The target was a Peptidase M14 domain-containing protein from Euteleostomi.

Target sequence: LHLNWAMWMDCGVHAREWISPAFCQWFVREALGSYQHDSTMRRLMNHLRIFVMPVFNVDGYHYSWKTDRFWRKTRSKNAKYHCRGVDANRNWKVKWCDEGASRHPCDDTYCGPFPESEPEVRAAARFLRKNRKRLQAYISIHAYAQMLLYPYSYKYATIPNFNCVVSVWSQNAVTALYSAHGVRYRYGPASTTLYVSSGSSIDWAYRHGVPYAFAFELRDTGHYGFLLPEALITPTCTETMRAVRSIALGLLRKCTS

Starting nanobody, numbered sequentially like the target: QVQLVESGGGLVQPGGSLRLSCAASGFTSSNIVMGWYRQAPGKQRELVARFIKDGKNNYADSVKGRFTISGDNAKNTVYLQMNSLKPEDTAVYYCNARVIGPGGYPGDIKYWGQGTQVTVSS

The two are predicted to dock like this:
């Protein structure tokens, strides 16, 4: 066991994906609340550093509550256009602003004026680089599609550690999630399972030596979309917790293939 | 053949009321979000109100308490009831529709109406 290994999880990268920040907050509450009576959670917390960023895009999140429920981007100003904001998941310095991102400031997938232009991305990237020796897993929580995704997003290719590490862990995580409420997730490389995109956080994390980089797309598959009812928050968080715990338990064991 | 047809604009005195309507046709997706934007001369187009089916509607701070958005799902129509109108509300009002893709899709598709002029003056 590696007592100093770390796992990072962020939520709320895209403002309108409200179930995402709800999950990070739920995760922290459940982890702390179960420490005394859940020996598995206690083992995880005693052996891993778990970094949680509950609301990555604070300005966008606030704007989605106050003004535009369907806002996605940050709220940064643009020098030449009246449109605000950058897609924080197109802003990372990894094949930045290639296929699957837009150079037009008014588009929902705008990559920004340069990589890491957004303070939120720049601060996260700096923190992750500082902790790179310990950081074994990167998890980013999004909505919606009911998918568990891993690199690459920017190209159609299989990652080097596919056989043992990512495919098996993805399958285990999706199976653990299913065990709660029978909700089915698809899993695979982001480029083939969802679509090609550049400048994404999971590609960046993987490029920078994080062997287990995942993005979740939580409930649902489109019936409610971003407007997931309040009643579905707890079931969604309960099943997602099982998947995240499965990944974390995997970090305490080495892949043998 | 996506179409958004606005109606209801006009000239009104301060303190008066108008009701705008926007009928949407030609959409094949059921995941459509409609709302109203406005653009005054020399200013940016701004969100005024957004209809959230089975949820809390969105309003710009400048219109809260005075404007009410509502929808008729059977007719794919949204309405903007504008009360206590002020000269500052003078603008072209545009109906907007967004087709929402699943998370991560490379962006929502946005459609705009032609606009309807609202003028508030004595």
């Amino acid at each position: 066991l590696h007592l100093n290994w770390a796992m990072w999880m962020d939520c709320g990268v895209h403002a309108r994906e409200w179930i995402s920040p709800a999950f990070c907050q739920w995760f922290v509450r459940e982890a702390l609340g179960s420490y005394q009576h859940d020996s598995t959670m206690r083992r995880l917390m005693n052996h891993l550093r778990i970094f949680v960023m509950p609301v990555f895009n604070v300005d966008g999140y606030h704007y989605s509550w106050k003004t535009d429920r369907f806002w996605r981007k940050t709220r940064s100003k643009n020098a030449k256009y009246h449109c605000r904001g950058v897609d924080a998941n197109r802003n990372w310095k990894v094949k930045w602003c290639d296929e699957g991102a837009s150079r037009h400031p008014c588009d929902d997938t705008y990559c920004g004026p340069f990589p890491e232009s957004e303070p939120e991305v720049r601060a996260a990237a700096r923190f992750l680089r500082k902790n790179r020796k310990r950081l074994q897993a990167y998890i980013s929580i999004h909505a919606y599609a009911q998918m568990l995704l891993y690199p690459y997003s920017y190209k159609y290719a299989t990652i080097p550690n596919f056989n043992c590490v990512v495919s098996v862990w993805s399958q285990n995580a999706v199976t653990a999630l299913y065990s709660a409420h029978g909700v089915r997730y698809r899993y695979g490389p982001a480029s083939t399972t969802l679509y090609v995109s550049s400048g994404s956080s999971i590609d960046w994390a993987y490029r920078h030596g994080v062997p287990y980089a995942f993005a979740f797309e939580l409930r649902d598959t489109g019936h409610y979309g971003f407007l997931l009812p309040e009643a579905l928050i707890t079931p969604t968080c309960t099943e997602t917790m099982r998947a995240v715990r499965s990944i974390a338990l995997g970090l305490l064991r080495k892949c043998t293939s | 053949q996506v179409q958004l047809v606005e109606s209801g604009g006009g000239l009104v005195q301060p303190g008066g009321s108008l009701r705008l309507s926007c009928a949407a046709s030609g959409f094949t997706s059921s995941n459509i979000v409609m709302g109203w934007y406005r653009q005054a001369p020399g200013k940016q187009r701004e969100l005024v109100a957004r209809f959230i089916k089975d949820g809390k509607n969105n309003y710009a701070d400048s219109v809260k308490g005075r404007f009410t958005i509502s929808g008729d799902n059977a007719k794919n129509t949204v309405y903007l009831q504008m009360n206590s109108l002020k000269p500052e509300d003078t603008a072209v009002y545009y109906c907007n529709a967004r087709v929402i893709g699943p998370g991560g899709y490379p962006g929502d598709i946005k459609y705009w109406g032609q606009g309807t002029q609202v003028t508030v003056s004595s």

All structures and binding outcomes here came from computed models of the complex, and none was measured.

With Pro102Arg and Gly107Arg in the binder's CDR3, the target was predicted to be engaged about as well as by the parent, the starting nanobody, which was retained. Pro102 had rested against the target's Tyr144, whereas Arg102 only grazed it. Arg107 found no firm partner either.

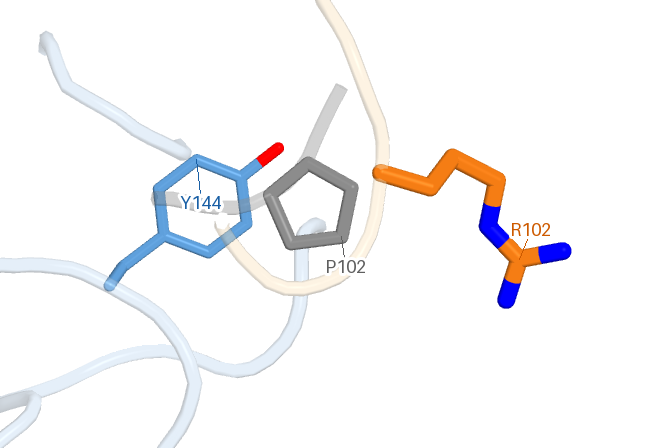
Pro102Arg beside the target's Tyr144, with the old side chain gray, the new one orange and target residues blue. Dashes in these pictures mark polar contacts in a single prediction; only those that persist from model to model count as bonds in the text.

The Arg50Ala, Pro106Gln variant lost much of its predicted affinity. Alanine removed CDR2's salt bridge to the target's Asp68. Gln106 made new backbone hydrogen bonds to the target's Arg72 and Tyr195, but these may not have repaid the lost charge pair.

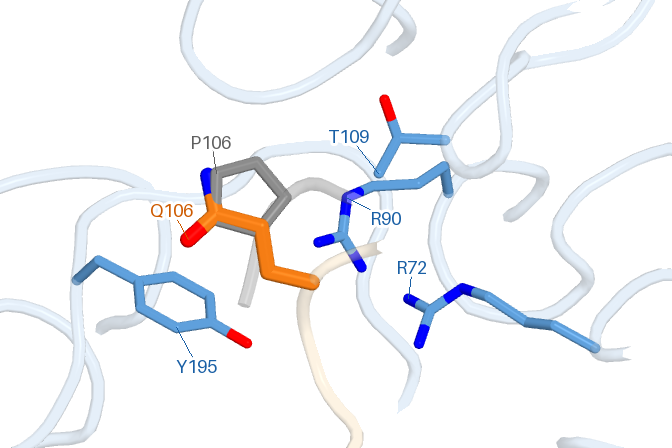
Pro106Gln with target residues Arg72, Arg90, Thr109 and Tyr195.

The Asn58Tyr, Asp108His variant's modelled binding fell far short of the parent's, and it could not be placed reliably on the target. Asn58 had hydrogen-bonded to the backbone of the target's Arg69, and the binder's Asp108 had formed a salt bridge with the target's Arg16. Either the added bulk or the lost charge could have been responsible.

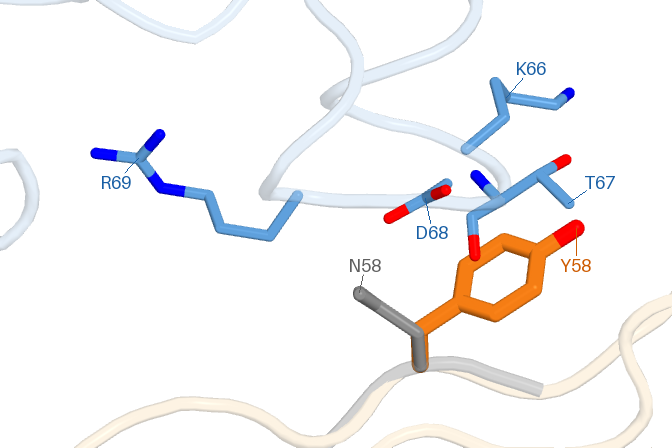
Asn58Tyr, laid onto the parent's pose, near target residues Lys66, Thr67, Asp68 and Arg69.

The Gly104Met, Asp108Glu variant's predicted affinity sank far below the parent's. Methionine reached the target's Met147, Leu194 and Tyr195, and glutamate kept the bridge to its Arg16. However, the binder's Ile52 and Arg98 lost contacts with the target's Phe70, suggesting that the longer side chains disturbed the fit elsewhere.

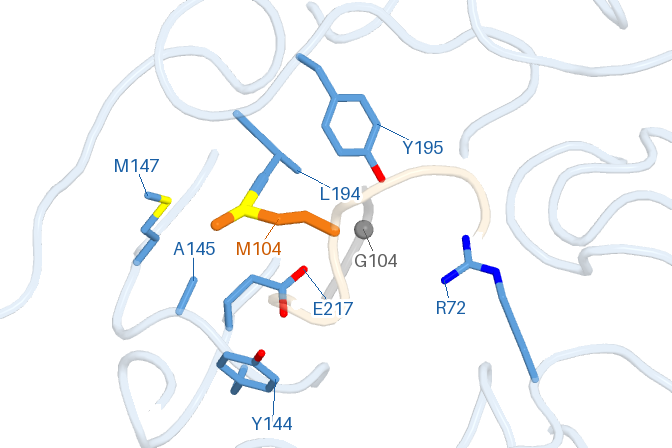
Gly104Met among target residues including Met147, Leu194 and Tyr195.

With Asn58Ser and Gly101Ala in place, the target was engaged better in the model, and this variant became the parent. The shorter serine kept the hydrogen bond to the target's Arg69 backbone but no longer leaned on Thr67 and Asp68. Ala101 only brushed the target's Arg16, though it may have stiffened CDR3. The binder's Lys64 gained a bond to the target's Lys66 backbone, while its Arg98 lost the bridge to Asp68. Neither mutation could be credited alone.

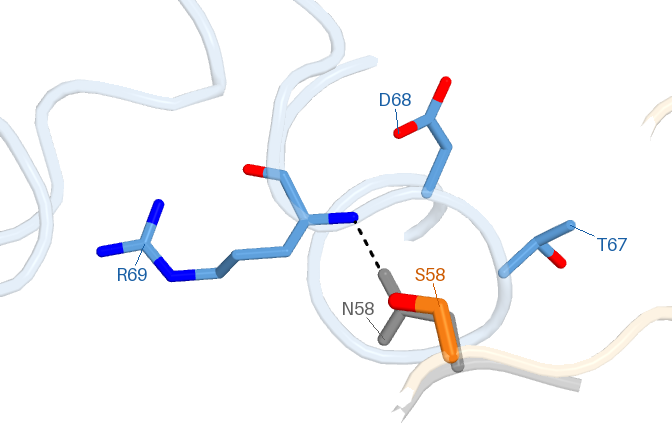
Asn58Ser beside target residues Thr67, Asp68 and Arg69.

The Gly103Ser, Gly104Ser variant lost predicted affinity. Ser103 hydrogen-bonded to the target's Glu17 and Ala143 backbone, and Ser104 took over Gly103's backbone bond to the target's Tyr195. Burying polar groups costs their bonds to water, which may have offset the new contacts.

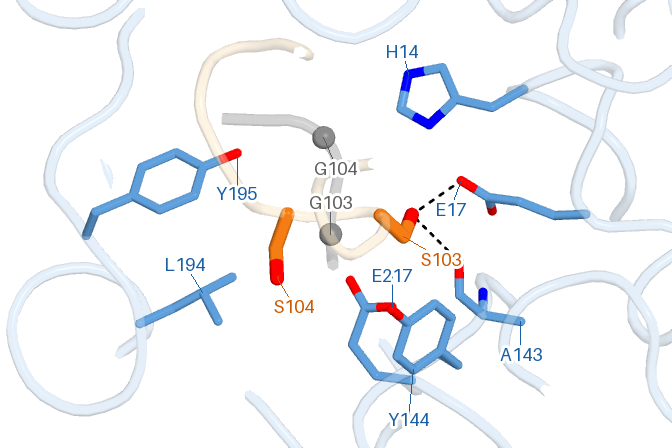
Gly103Ser and Gly104Ser among target residues including Glu17, Ala143, Leu194 and Tyr195.

With Gly104Ser alone, modelled binding underperformed the parent's by a wide margin. Glycine had made only glancing contacts, whereas serine hydrogen-bonded to the target's Glu17 and, through its backbone, Arg72. The binder's Gly103 lost its bond to the target's Tyr195, so serine seemed to reposition this loop unfavorably.

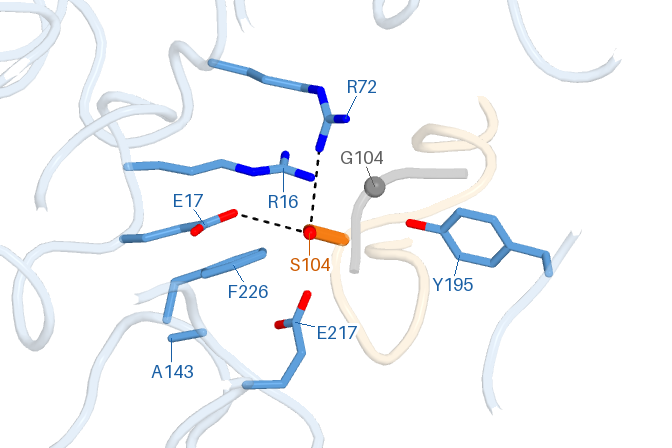
Gly104Ser among target residues including Glu17, Arg72 and Tyr195.

The Gly104Ser, Ile109Glu variant's computed affinity dropped far below the parent's. This time serine only skimmed the target, and Gly103 again lost its bond to the target's Tyr195. Neither isoleucine nor glutamate at binder position 109 made a lasting contact.

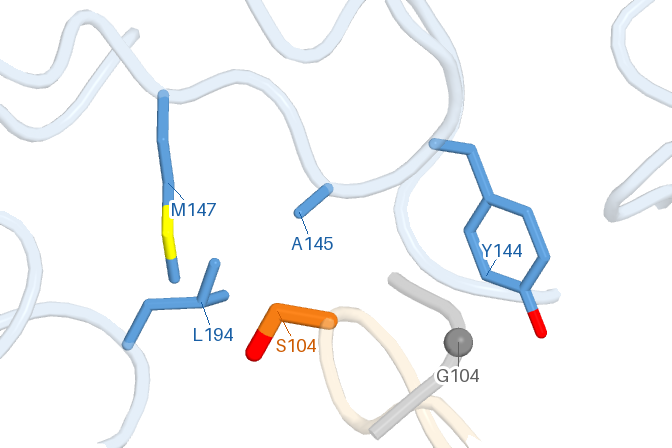
Gly104Ser, with the parent laid onto the new pose, near target residues Tyr144, Ala145, Met147 and Leu194.

With Gly103Ser and Asp108Ile, the target was predicted to be engaged far worse, and no dependable binding arrangement emerged. Isoleucine could not form a salt bridge with the target's Arg16. As with the earlier histidine, the uncertain placement coincided with losing the acid at binder position 108.

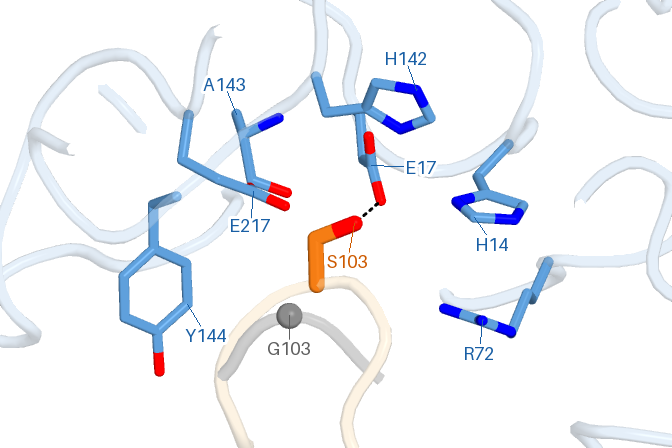
Gly103Ser near target residues including Glu17, Arg72 and Tyr144.

The variant carrying only Gly103Ser lost modelled affinity. Serine kept the backbone bond to the target's Tyr195, added one to Arg72 and nestled against Leu194, while the binder's Ser58 let go of the target's Arg69. The loop may have needed glycine's flexibility here. This milder loss also suggested that Asp108Ile had deepened the previous one.

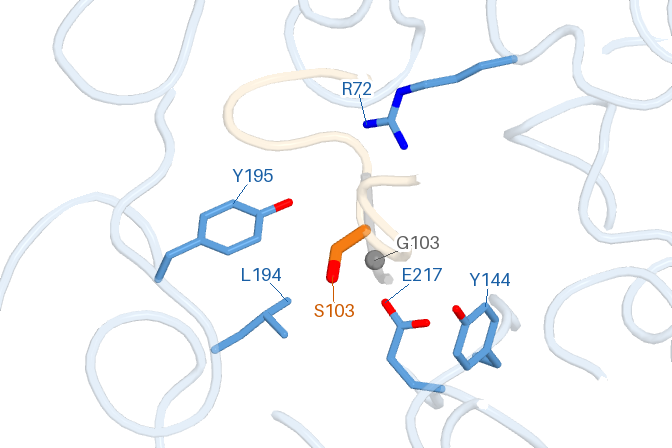
Gly103Ser among target residues including Arg72, Leu194 and Tyr195.

The Pro102Tyr variant's predicted binding underperformed the parent's. Tyrosine kept proline's contact with the target's Tyr144 and extended to Ala145 and Met147. These added contacts did not explain the decline.

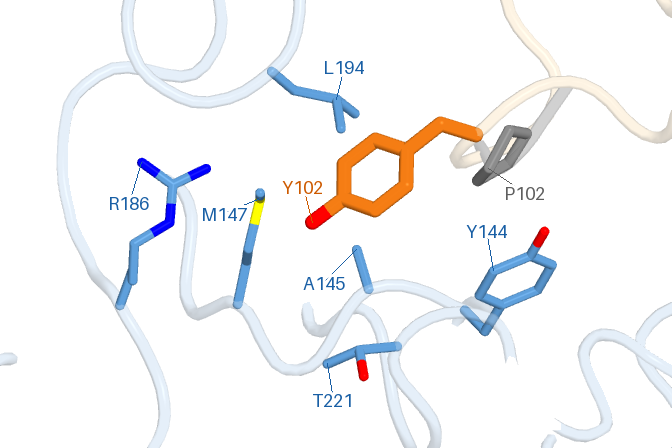
Pro102Tyr near target residues including Tyr144, Ala145 and Met147.

The Gly103Leu, Tyr105Gly variant's computed affinity slipped below the parent's. Leu103 lay against the target's Ala145 instead of bonding to Tyr195. Gly105 made a backbone bond to the target's Arg16 but lacked the ring that had covered Tyr195. The binder shifted and Pro102 left the target's Tyr144, plausibly because bulk had moved along the loop.

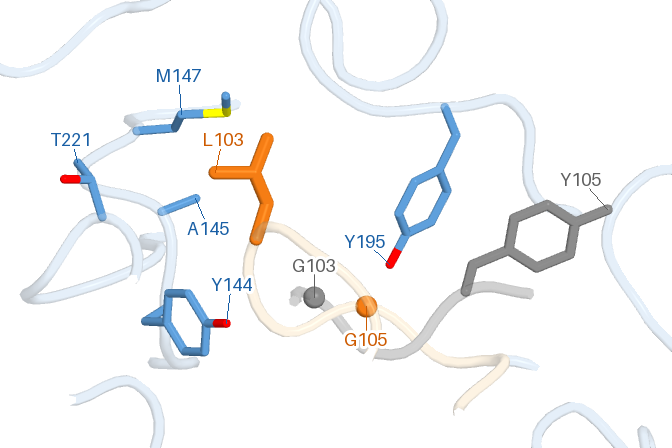
Gly103Leu and Tyr105Gly, with the parent laid onto the new pose, near target residues including Tyr144, Ala145 and Tyr195.

With Ile52Leu and Gly104Ser, the target was predicted to be engaged better, and both mutations were carried forward. Leu52 kept isoleucine's contacts with the target's Arg69 and Phe70 but released Leu227. Ser104 now sat against the target's His14 and hydrogen-bonded to Glu217 and Arg72, while the binder's Gly103 paired backbones with the target's Tyr144. Because Gly104Ser alone had done poorly, leucine may have let CDR3 settle where serine was useful, although Ile52Leu was never tried by itself.

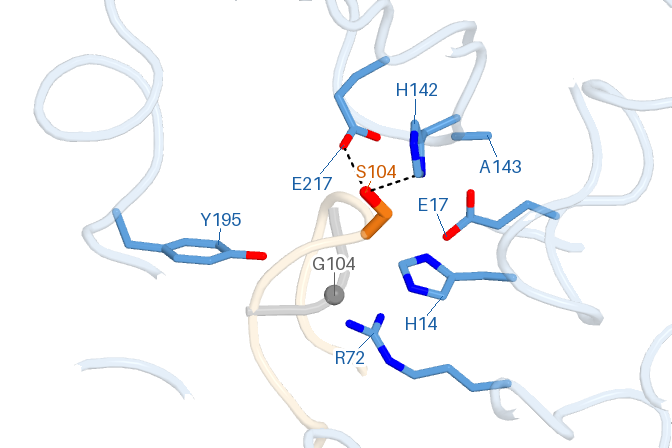
Gly104Ser, with the parent laid onto the new pose, among target residues including His14, Arg72 and Glu217.

The Tyr105Leu variant suffered a large loss of predicted affinity. Leucine still touched the target's Tyr195, but the backbone hydrogen bond to it disappeared, as did bonds from the binder's Ser58 and Lys64. A flat aromatic ring probably seated the loop better than a branched side chain.

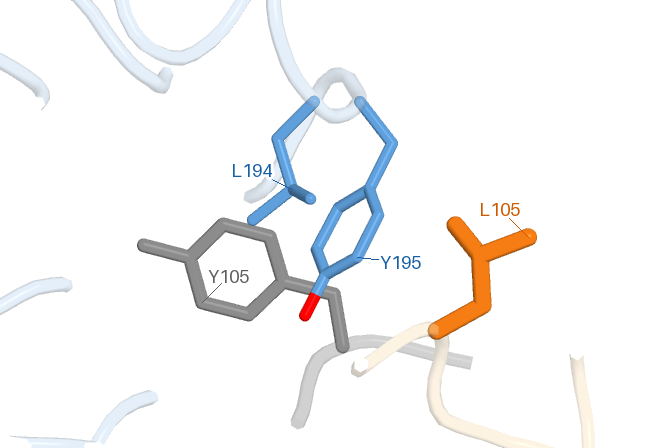
Tyr105Leu, with the parent laid onto the new pose, beside the target's Leu194 and Tyr195.

The Asn31Ile, Lys53Tyr variant's modelled binding trailed far behind the parent's. In CDR1, isoleucine touched the target's Gly222 but could not keep asparagine's hydrogen bond to Tyr144. Tyr53 traded lysine's bond to the target's His223 backbone for one to Tyr224's, and reached Leu227. The binder's Ser58 and Lys64 again lost their bonds, and neither mutation could be blamed separately.

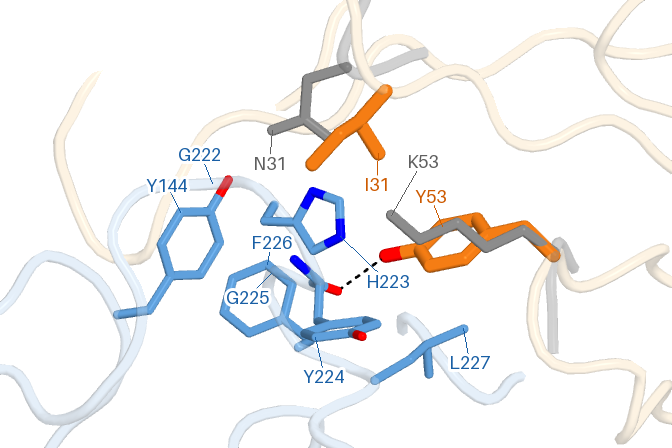
Asn31Ile and Lys53Tyr near target residues including Tyr144, Gly222, His223, Tyr224 and Leu227.

The Pro106Ala variant's predicted affinity rose above the parent's, and the mutation was kept. Alanine lay against the target's Tyr195 as proline had, and the binder's Asp54 gained contact with the target's Leu227. With so little changed locally, the benefit may have come from freeing the backbone of proline's ring.

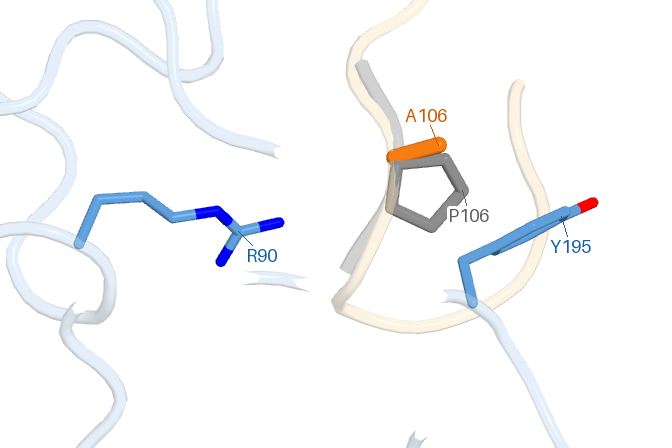
Pro106Ala beside the target's Arg90 and Tyr195.

That variant was the best overall, combining Ile52Leu, Asn58Ser, Gly101Ala, Gly104Ser and Pro106Ala. It was predicted to bind far better than the starting nanobody, with a confidently modelled interface.

Final sequence: QVQLVESGGGLVQPGGSLRLSCAASGFTSSNIVMGWYRQAPGKQRELVARFLKDGKNSYADSVKGRFTISGDNAKNTVYLQMNSLKPEDTAVYYCNARVIAPGSYAGDIKYWGQGTQVTVSS

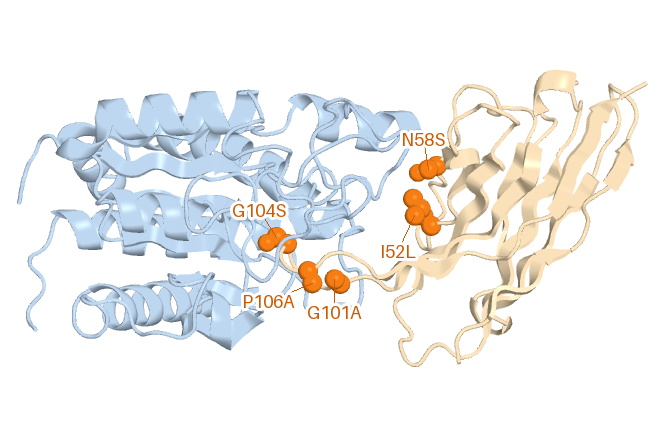
The final complex, with the target pale blue, the binder pale orange and side chains that differ from the start as orange spheres.

The predictions favored a CDR3 with mostly small side chains and one aromatic anchor. Gly103 paired with the backbone of the target's Tyr144, Ala106 lay against its Tyr195, and the ring of Tyr105 covered its Leu194, Tyr195 and Ser197. Ser104 bonded to the target's His142 and Glu217, but appeared in improved designs only alongside Leu52.

Around this loop, the models favored keeping the binder's Asp108 opposite the target's Arg16, and its Arg50 opposite the target's Asp68. The hydrophobic Val33, Leu52 and Ile100 met the target's Phe70, while the small polar Asn31 and Ser58 bonded to its Tyr144 and Arg69 backbone, respectively. The changes to avoid, though several were tested only in pairs, were removing those charges, replacing Gly103 or Tyr105, and placing tyrosine at binder position 102 or methionine at 104. Extra contacts alone were a poor guide to predicted affinity.